Tuning a nanobody against a DUF3562 protein

An arginine stands among the hydrophobic side chains of a mostly helical patch on the target, a DUF3562 domain-containing protein from the Sinorhizobium/Ensifer group. The binder is a 122-residue nanobody.

Target sequence: MEIETPIALHDADMLSVVFEELLQDYQTSRDSAVAEGILTRLIFTYDLGVRDPVLLKMLTVPFLRQRLSGTQ

Starting nanobody: QVQLVESGGGLVQAGGSLRLSCAASGRTSSIYMMGWFRQAPGKERDIVAAILTGNGGIYYADSVKGRFTISRDNAKNTVYLQMNSLKPEDTAVYYCNALRQEENSNPPSNSWGQGTQVTVSS

Every structure and outcome here is a model's prediction, and none has been checked by experiment. Numbering runs sequentially along each chain and follows no antibody scheme.

At the start, CDR3 lies across the target's Thr40, Arg41, Phe44 and Gln66, while CDR1 and CDR2 cover the stretch from its Asp52 to Pro62. The nanobody's framework also takes part: Phe37, Arg45, Ile47 and Trp112 gather around the target's Leu48 to Val50, and framework Glu44 pairs with target Arg51. Each trial edits the nanobody and is compared with the parent, the best design up to that point.

1. S29F+E103R+P107L is expected to reduce affinity sharply, and the starting design remains the parent. In CDR1, Ser29 has no stable contact to lose. In CDR3, Glu103 only grazes the target's Gln66, and Pro107 rests on its Phe44. The variant cannot be placed reliably, so there are no new contacts to inspect and no way to single out an edit.

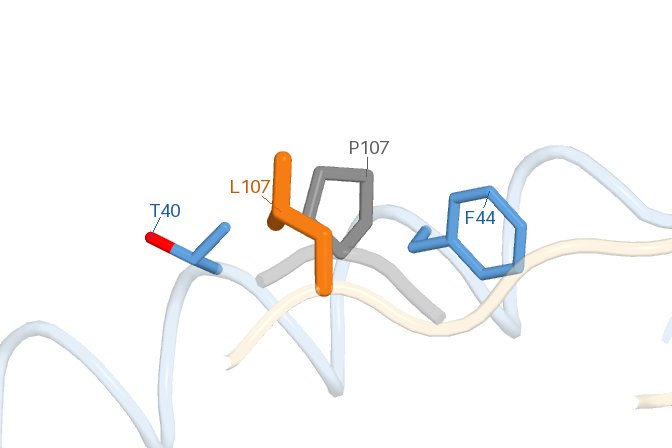
P107L beside target Thr40 and Phe44, with the old side chain gray, the new one orange and the target's residues blue. In every panel, a dashed line is a polar contact in that particular model; the text goes by what most predictions agree on, which may be fewer bonds.

2. Y32F+S105N+N110T ranks higher and becomes the parent. Without its hydroxyl, CDR1 residue 32 keeps the target's Pro62 and also meets Arg41. In CDR3, Ser105 has no lasting contact, whereas the longer Asn105 lies against target Gly37 and Phe63 and hydrogen-bonds to Arg67 and the Ala33 backbone. Thr110 takes over Asn110's contact with target Phe44. The amide's reach is a plausible source of the gain, though the edits are not separated.

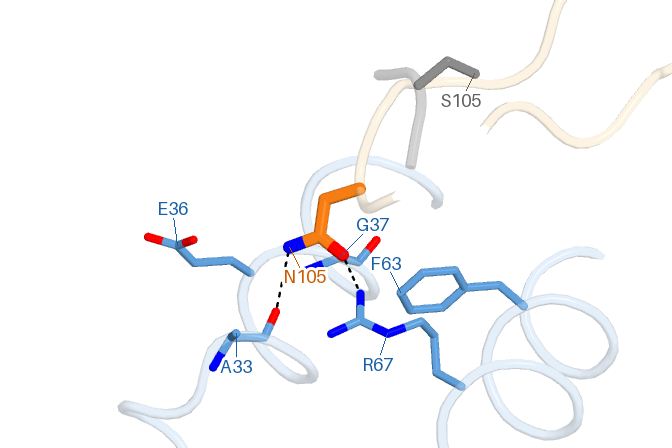
S105N near target Ala33, Gly37, Phe63 and Arg67, with the old binder laid onto the new pose.

3. For L52F+Q101Y+P108I the predicted effect is strongly negative, and the parent stays. In the parent, CDR2 Leu52 touches the target's Met58, CDR3 Gln101 hydrogen-bonds to its Arg41 and Gln66, and Pro108 sits against its Arg41 and Phe44. All the replacements are bulkier, so crowding is possible, but the variant has no dependable pose to show it.

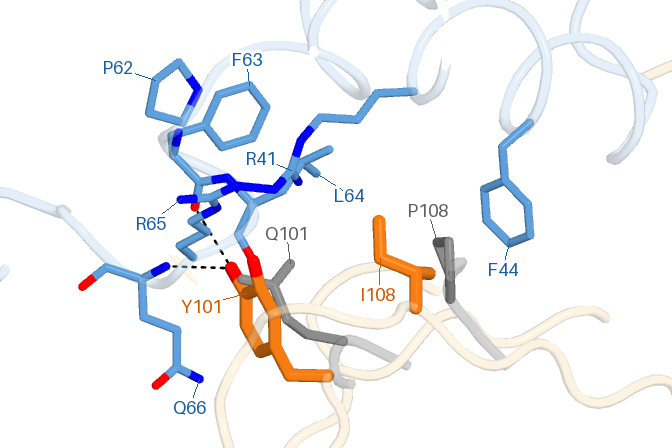
Q101Y and P108I among target Arg41, Phe44, Pro62, Phe63 and Gln66.

4. I58Y+Y59H+P108F is computed to be very unfavorable and is dropped. The parent's Ile58, in CDR2, only brushes target Met58. Its neighbor Tyr59 does more, hydrogen-bonding to the target's Asp52 and covering Leu55 and Met58. Histidine offers less hydrophobic surface there, and phenylalanine removes the backbone restraint of Pro108. Either could matter, but the variant's placement is too uncertain to say.

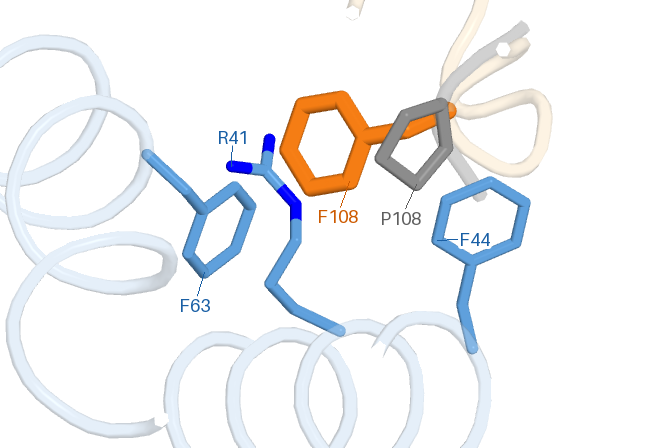
P108F near target Arg41, Phe44 and Phe63, with the variant laid onto the earlier design's pose.

5. F32G+Q101F+P108R ranks far below the parent, which is kept. Glycine removes the ring that meets the target's Arg41 and Pro62, and Phe101 cannot make glutamine's side-chain hydrogen bonds. Arg108 puts a positive charge at a position that faces target Arg41. These are chemical inferences only, since no reliable complex emerges.

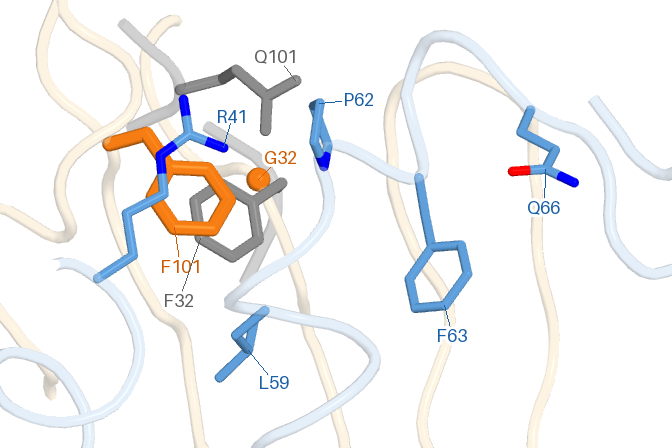
Q101F and F32G with target Arg41, Leu59, Pro62, Phe63 and Gln66.

6. L52K+Y59F+P108L is expected to reduce affinity greatly and is not carried forward. Lysine brings a charge to the hydrophobic contact with target Met58, Phe59 lacks the hydroxyl that bonds to target Asp52, and Pro108 is replaced again. The variant finds no trustworthy pose. The repeated losses cast suspicion on editing position 108, although it never changes alone.

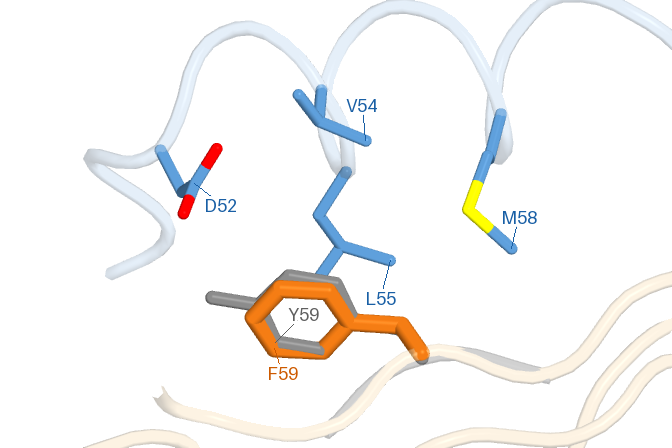
Y59F near target Asp52, Leu55 and Met58, with the variant laid onto the earlier design's pose.

7. With F32Y+L99E+N105G the predicted effect is heavily negative, so the parent holds. CDR3 Leu99 normally lies against the target's Phe44 and Leu48, a poor setting for a carboxylate. Gly105 gives up the amide that reaches target Ala33 and Arg67, while Tyr32 merely restores the starting residue. Burying a charge is a likely cost, but the binding mode is unresolved.

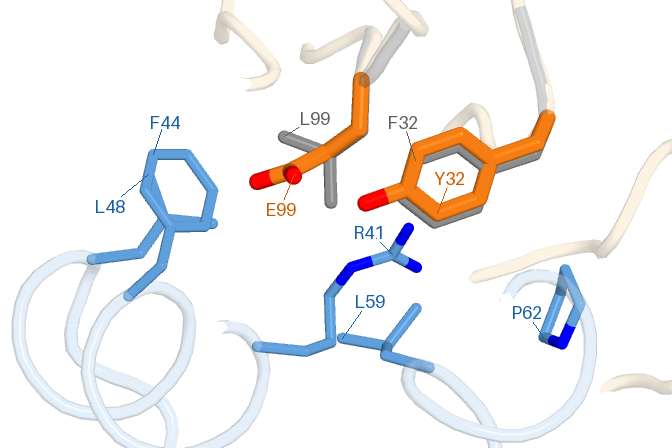
F32Y and L99E near target Arg41, Phe44, Leu48 and Pro62, with the variant laid onto the earlier design's pose.

8. Q101E+N106P+P107L is expected to enhance affinity, and all three edits pass into the new parent. Glu101 trades glutamine's hydrogen bonds for a salt bridge with the target's Arg41, and it touches Pro62. Asn106 has no steady contact in the old parent, but Pro106 settles against target Gly37 and Phe63, its backbone hydrogen-bonded to Arg41. Leu107 covers target Thr40 and Phe44, as proline did. Elsewhere, the nanobody's Phe32 and Leu52 gain target Leu59, while its Tyr59 loses the hydrogen bond to Asp52 and its Leu99 leaves Phe44. Charge pairing and a preorganized loop may both help. P107L also appears in trial 1, so that loss reflects either its companions or a different context.

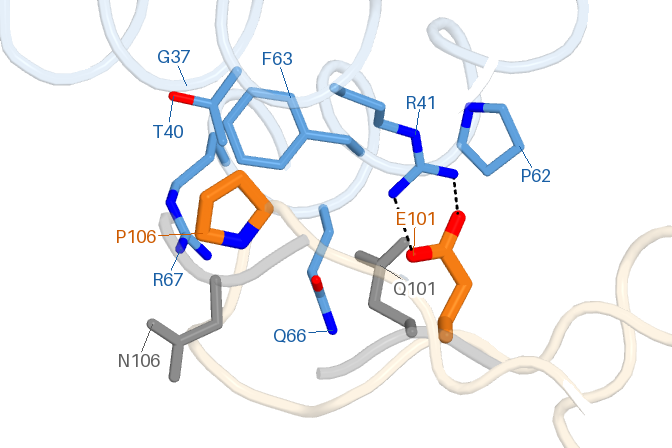
Q101E and N106P among target Gly37, Thr40, Arg41, Pro62, Phe63 and Gln66.

9. Y59M+N104W+L107T ranks much lower and is set aside. Methionine replaces the ring lying over target Asp52 and Leu55, and threonine offers target Thr40 and Phe44 less hydrophobic surface than leucine. Tryptophan adds bulk where CDR3 Asn104 only skims the target's Gln66 and Arg67. With no credible pose for the variant, the cause stays open.

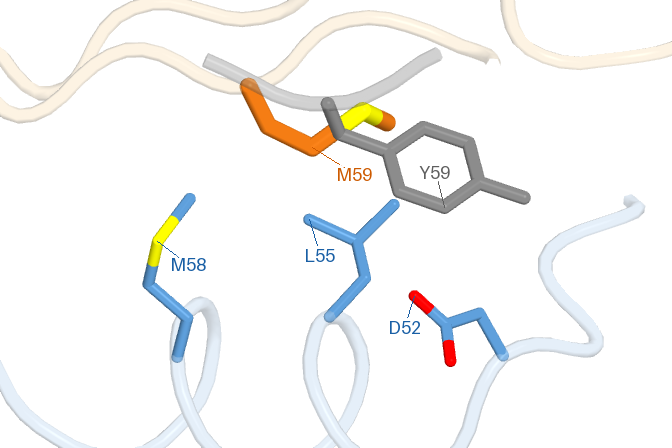
Y59M beside target Asp52, Leu55 and Met58.

10. G57L+Y59P+P108F is computed to be strongly unfavorable, leaving the parent in place. Here the nanobody is seen to shift. CDR2 Leu57 reaches target Met58, which glycine hardly touches, and Phe108 extends from target Phe44 to Arg41 and Phe63. But Pro59 gives up the target's Asp52 and Leu55 for Leu59. In CDR1, Phe32 loses target Arg41, and both it and Met33 lose target Leu59. The local gains apparently come at the expense of the overall fit.

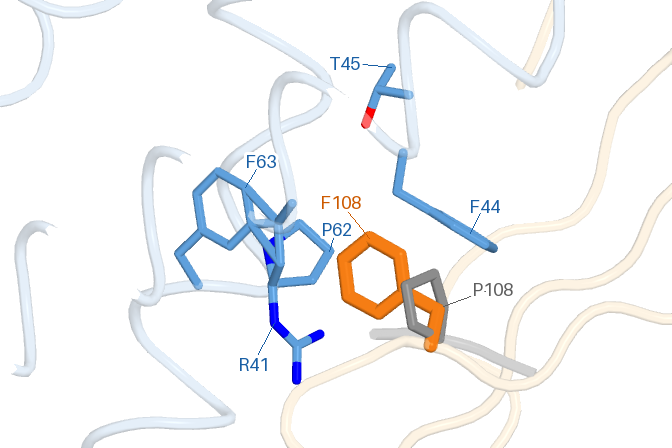
P108F among target Arg41, Phe44, Thr45, Pro62 and Phe63.

11. The predicted effect of G57I+E103D is positive, and this variant becomes the parent. Ile57 supplies a hydrophobic side chain against the target's Met58. Asp103, a methylene shorter than glutamate, turns a glancing contact with target Gln66 into a hydrogen bond. The nanobody's Asn104 backbone now bonds to Gln66 as well, and its Pro108 regains target Arg41. Both edits look useful, though their shares are unknown.

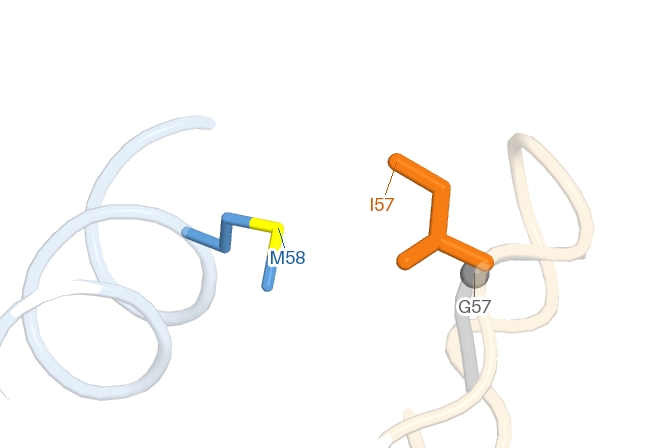
G57I beside target Met58.

12. L52N+I57V+P106I ranks far lower, and the parent is retained. Leu52 touches the target's Met58 and Leu59, whereas polar Asn52 scarcely reaches Met58. Val57 keeps Met58, and Ile106 reproduces proline's contacts with target Gly37, Thr40, Arg41 and Phe63. Further away, Phe32 loses target Arg41, framework Arg45 stops lying against target Leu48, and Glu101 loses a hydrogen bond to the target's Phe63 backbone. A thinner hydrophobic patch or a looser CDR3 could account for this.

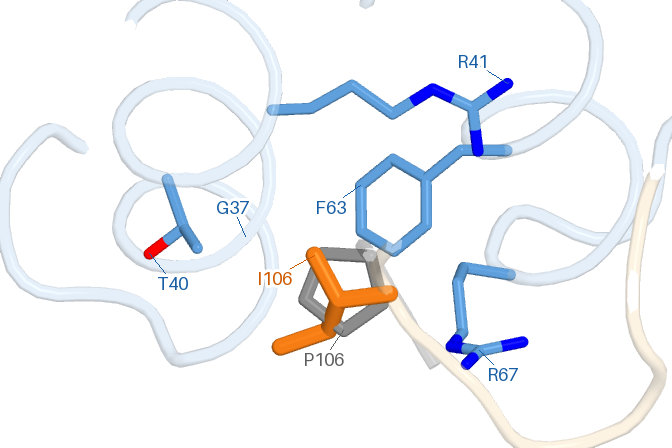
P106I among target Gly37, Thr40, Arg41, Phe63 and Arg67.

13. F32P+M33F is expected to reduce affinity and is not kept. Phe32 spans the target's Arg41, Leu59 and Pro62, and proline holds none of them. Phe33 simply inherits methionine's contact with target Leu59. The nanobody's Leu99 recovers target Phe44, but its Glu101 loses the bond to the Phe63 backbone. The missing ring at 32 is the simplest explanation.

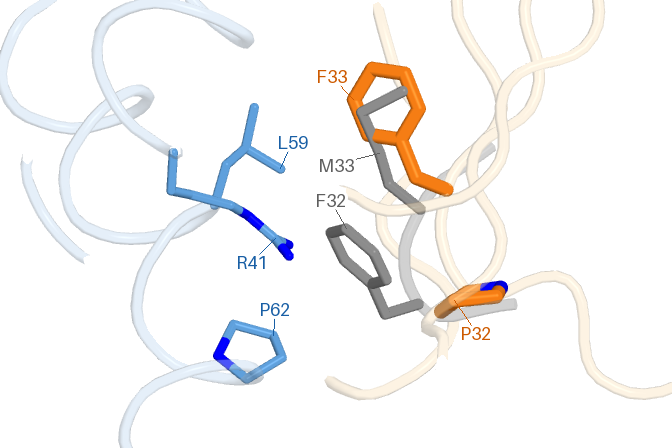
F32P and M33F facing target Arg41, Leu59 and Pro62.

14. P106Y+L107V+T110I is computed to be highly unfavorable, so the parent stands. Tyr106 keeps target Gly37 and Phe63 and bonds to the Ala33 backbone, but forfeits Thr40 and the backbone bond to Arg41. The shorter Val107 retains target Phe44 while losing Met1 and Thr40, and Ile110 adds target Leu48. Backbone hydrogen bonds from the nanobody's Ile47 to target Gly49 and from its Asn104 to target Gln66 also disappear, suggesting a disturbance beyond the edited sites.

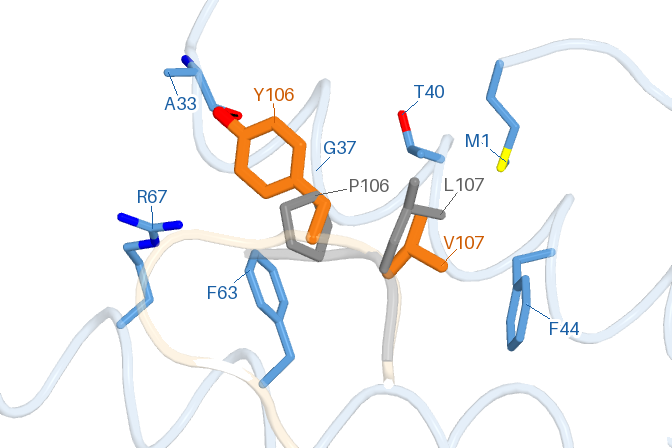
P106Y and L107V with target Met1, Ala33, Gly37, Thr40, Phe44 and Phe63.

15. Y59F+E101R+P106T ranks well below the parent, a large drop, and is discarded. Arg101 replaces the salt-bridge partner of target Arg41 with a like charge, Thr106 removes the proline seated against target Gly37 and Phe63, and Phe59 drops the hydroxyl near target Asp52. Repulsion is the obvious suspect, but the variant cannot be positioned well enough to confirm it.

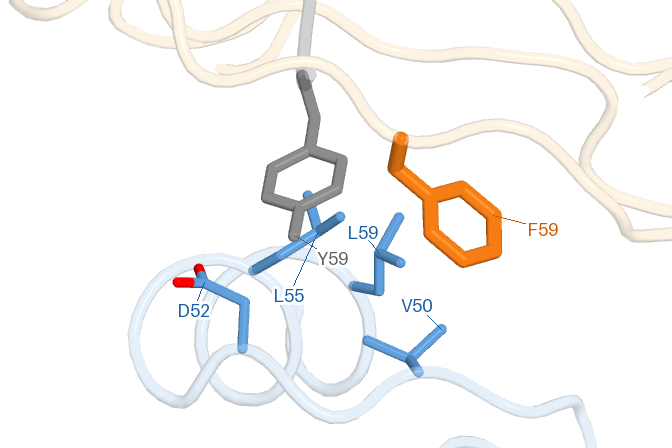
Y59F near target Val50, Asp52, Leu55 and Leu59.

16. For E102D+D103E the predicted effect is negative, and the parent is unchanged. CDR3 residue 102 only grazes target Gln66 in either form, while Glu103 loses aspartate's hydrogen bond to it. The nanobody's Phe32, Leu52 and Glu101 also lose hold of target Arg41, Leu59 and the Phe63 backbone, respectively. Net charge is the same, so side-chain length probably matters, in agreement with trial 11.

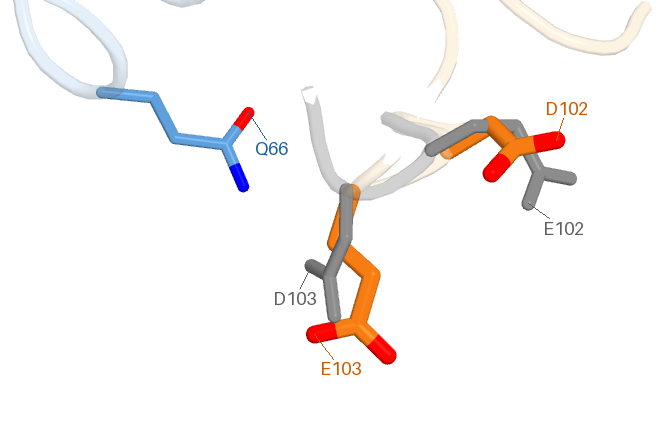
D103E and E102D beside target Gln66.

The best design is the one from trial 11, carrying Y32F+G57I+Q101E+E103D+S105N+N106P+P107L+N110T. It ranks far above the start, and its interface is predicted with confidence.

Final nanobody: QVQLVESGGGLVQAGGSLRLSCAASGRTSSIFMMGWFRQAPGKERDIVAAILTGNGIIYYADSVKGRFTISRDNAKNTVYLQMNSLKPEDTAVYYCNALREEDNNPLPSTSWGQGTQVTVSS

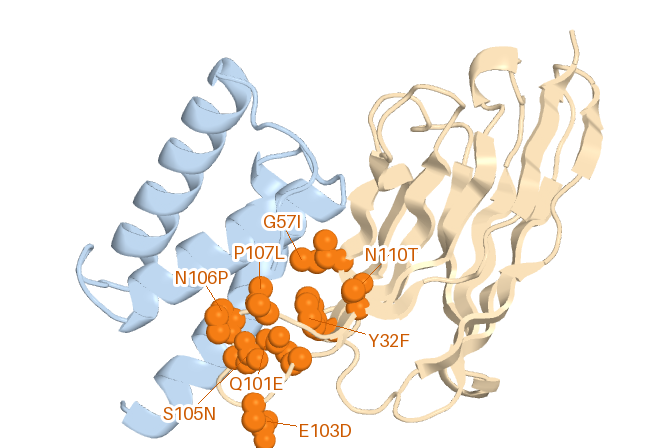
The whole final complex, with the target pale blue, the binder pale orange and the side chains that differ from the start as orange spheres.

The predictions favor a binder that surrounds the target's Arg41, offering a carboxylate from position 101, a phenylalanine at 32 and a backbone hydrogen bond from Pro106, which also fits against target Gly37 and Phe63. The target's Phe44 and Leu48 suit nonpolar contacts from Leu99, Leu107, Pro108 and Thr110. Its Met58 and Leu59 suit the hydrophobic Met33, Leu52 and Ile57, with Tyr59 covering target Asp52 and Leu55. At the polar edge, the short Asp103 is preferred against target Gln66. The unedited framework maintains its contacts with the target's Leu48 to Arg51 throughout the successive parents.

The predictions disfavor positive charge facing target Arg41, polar or charged residues at binder positions 52 and 99, and loss of the ring at 32. Every variant that replaces the nanobody's Tyr59, Pro106 or Pro108 ranks far lower, so these look best left alone. Because the edits always come in groups, these preferences are inferences from combinations.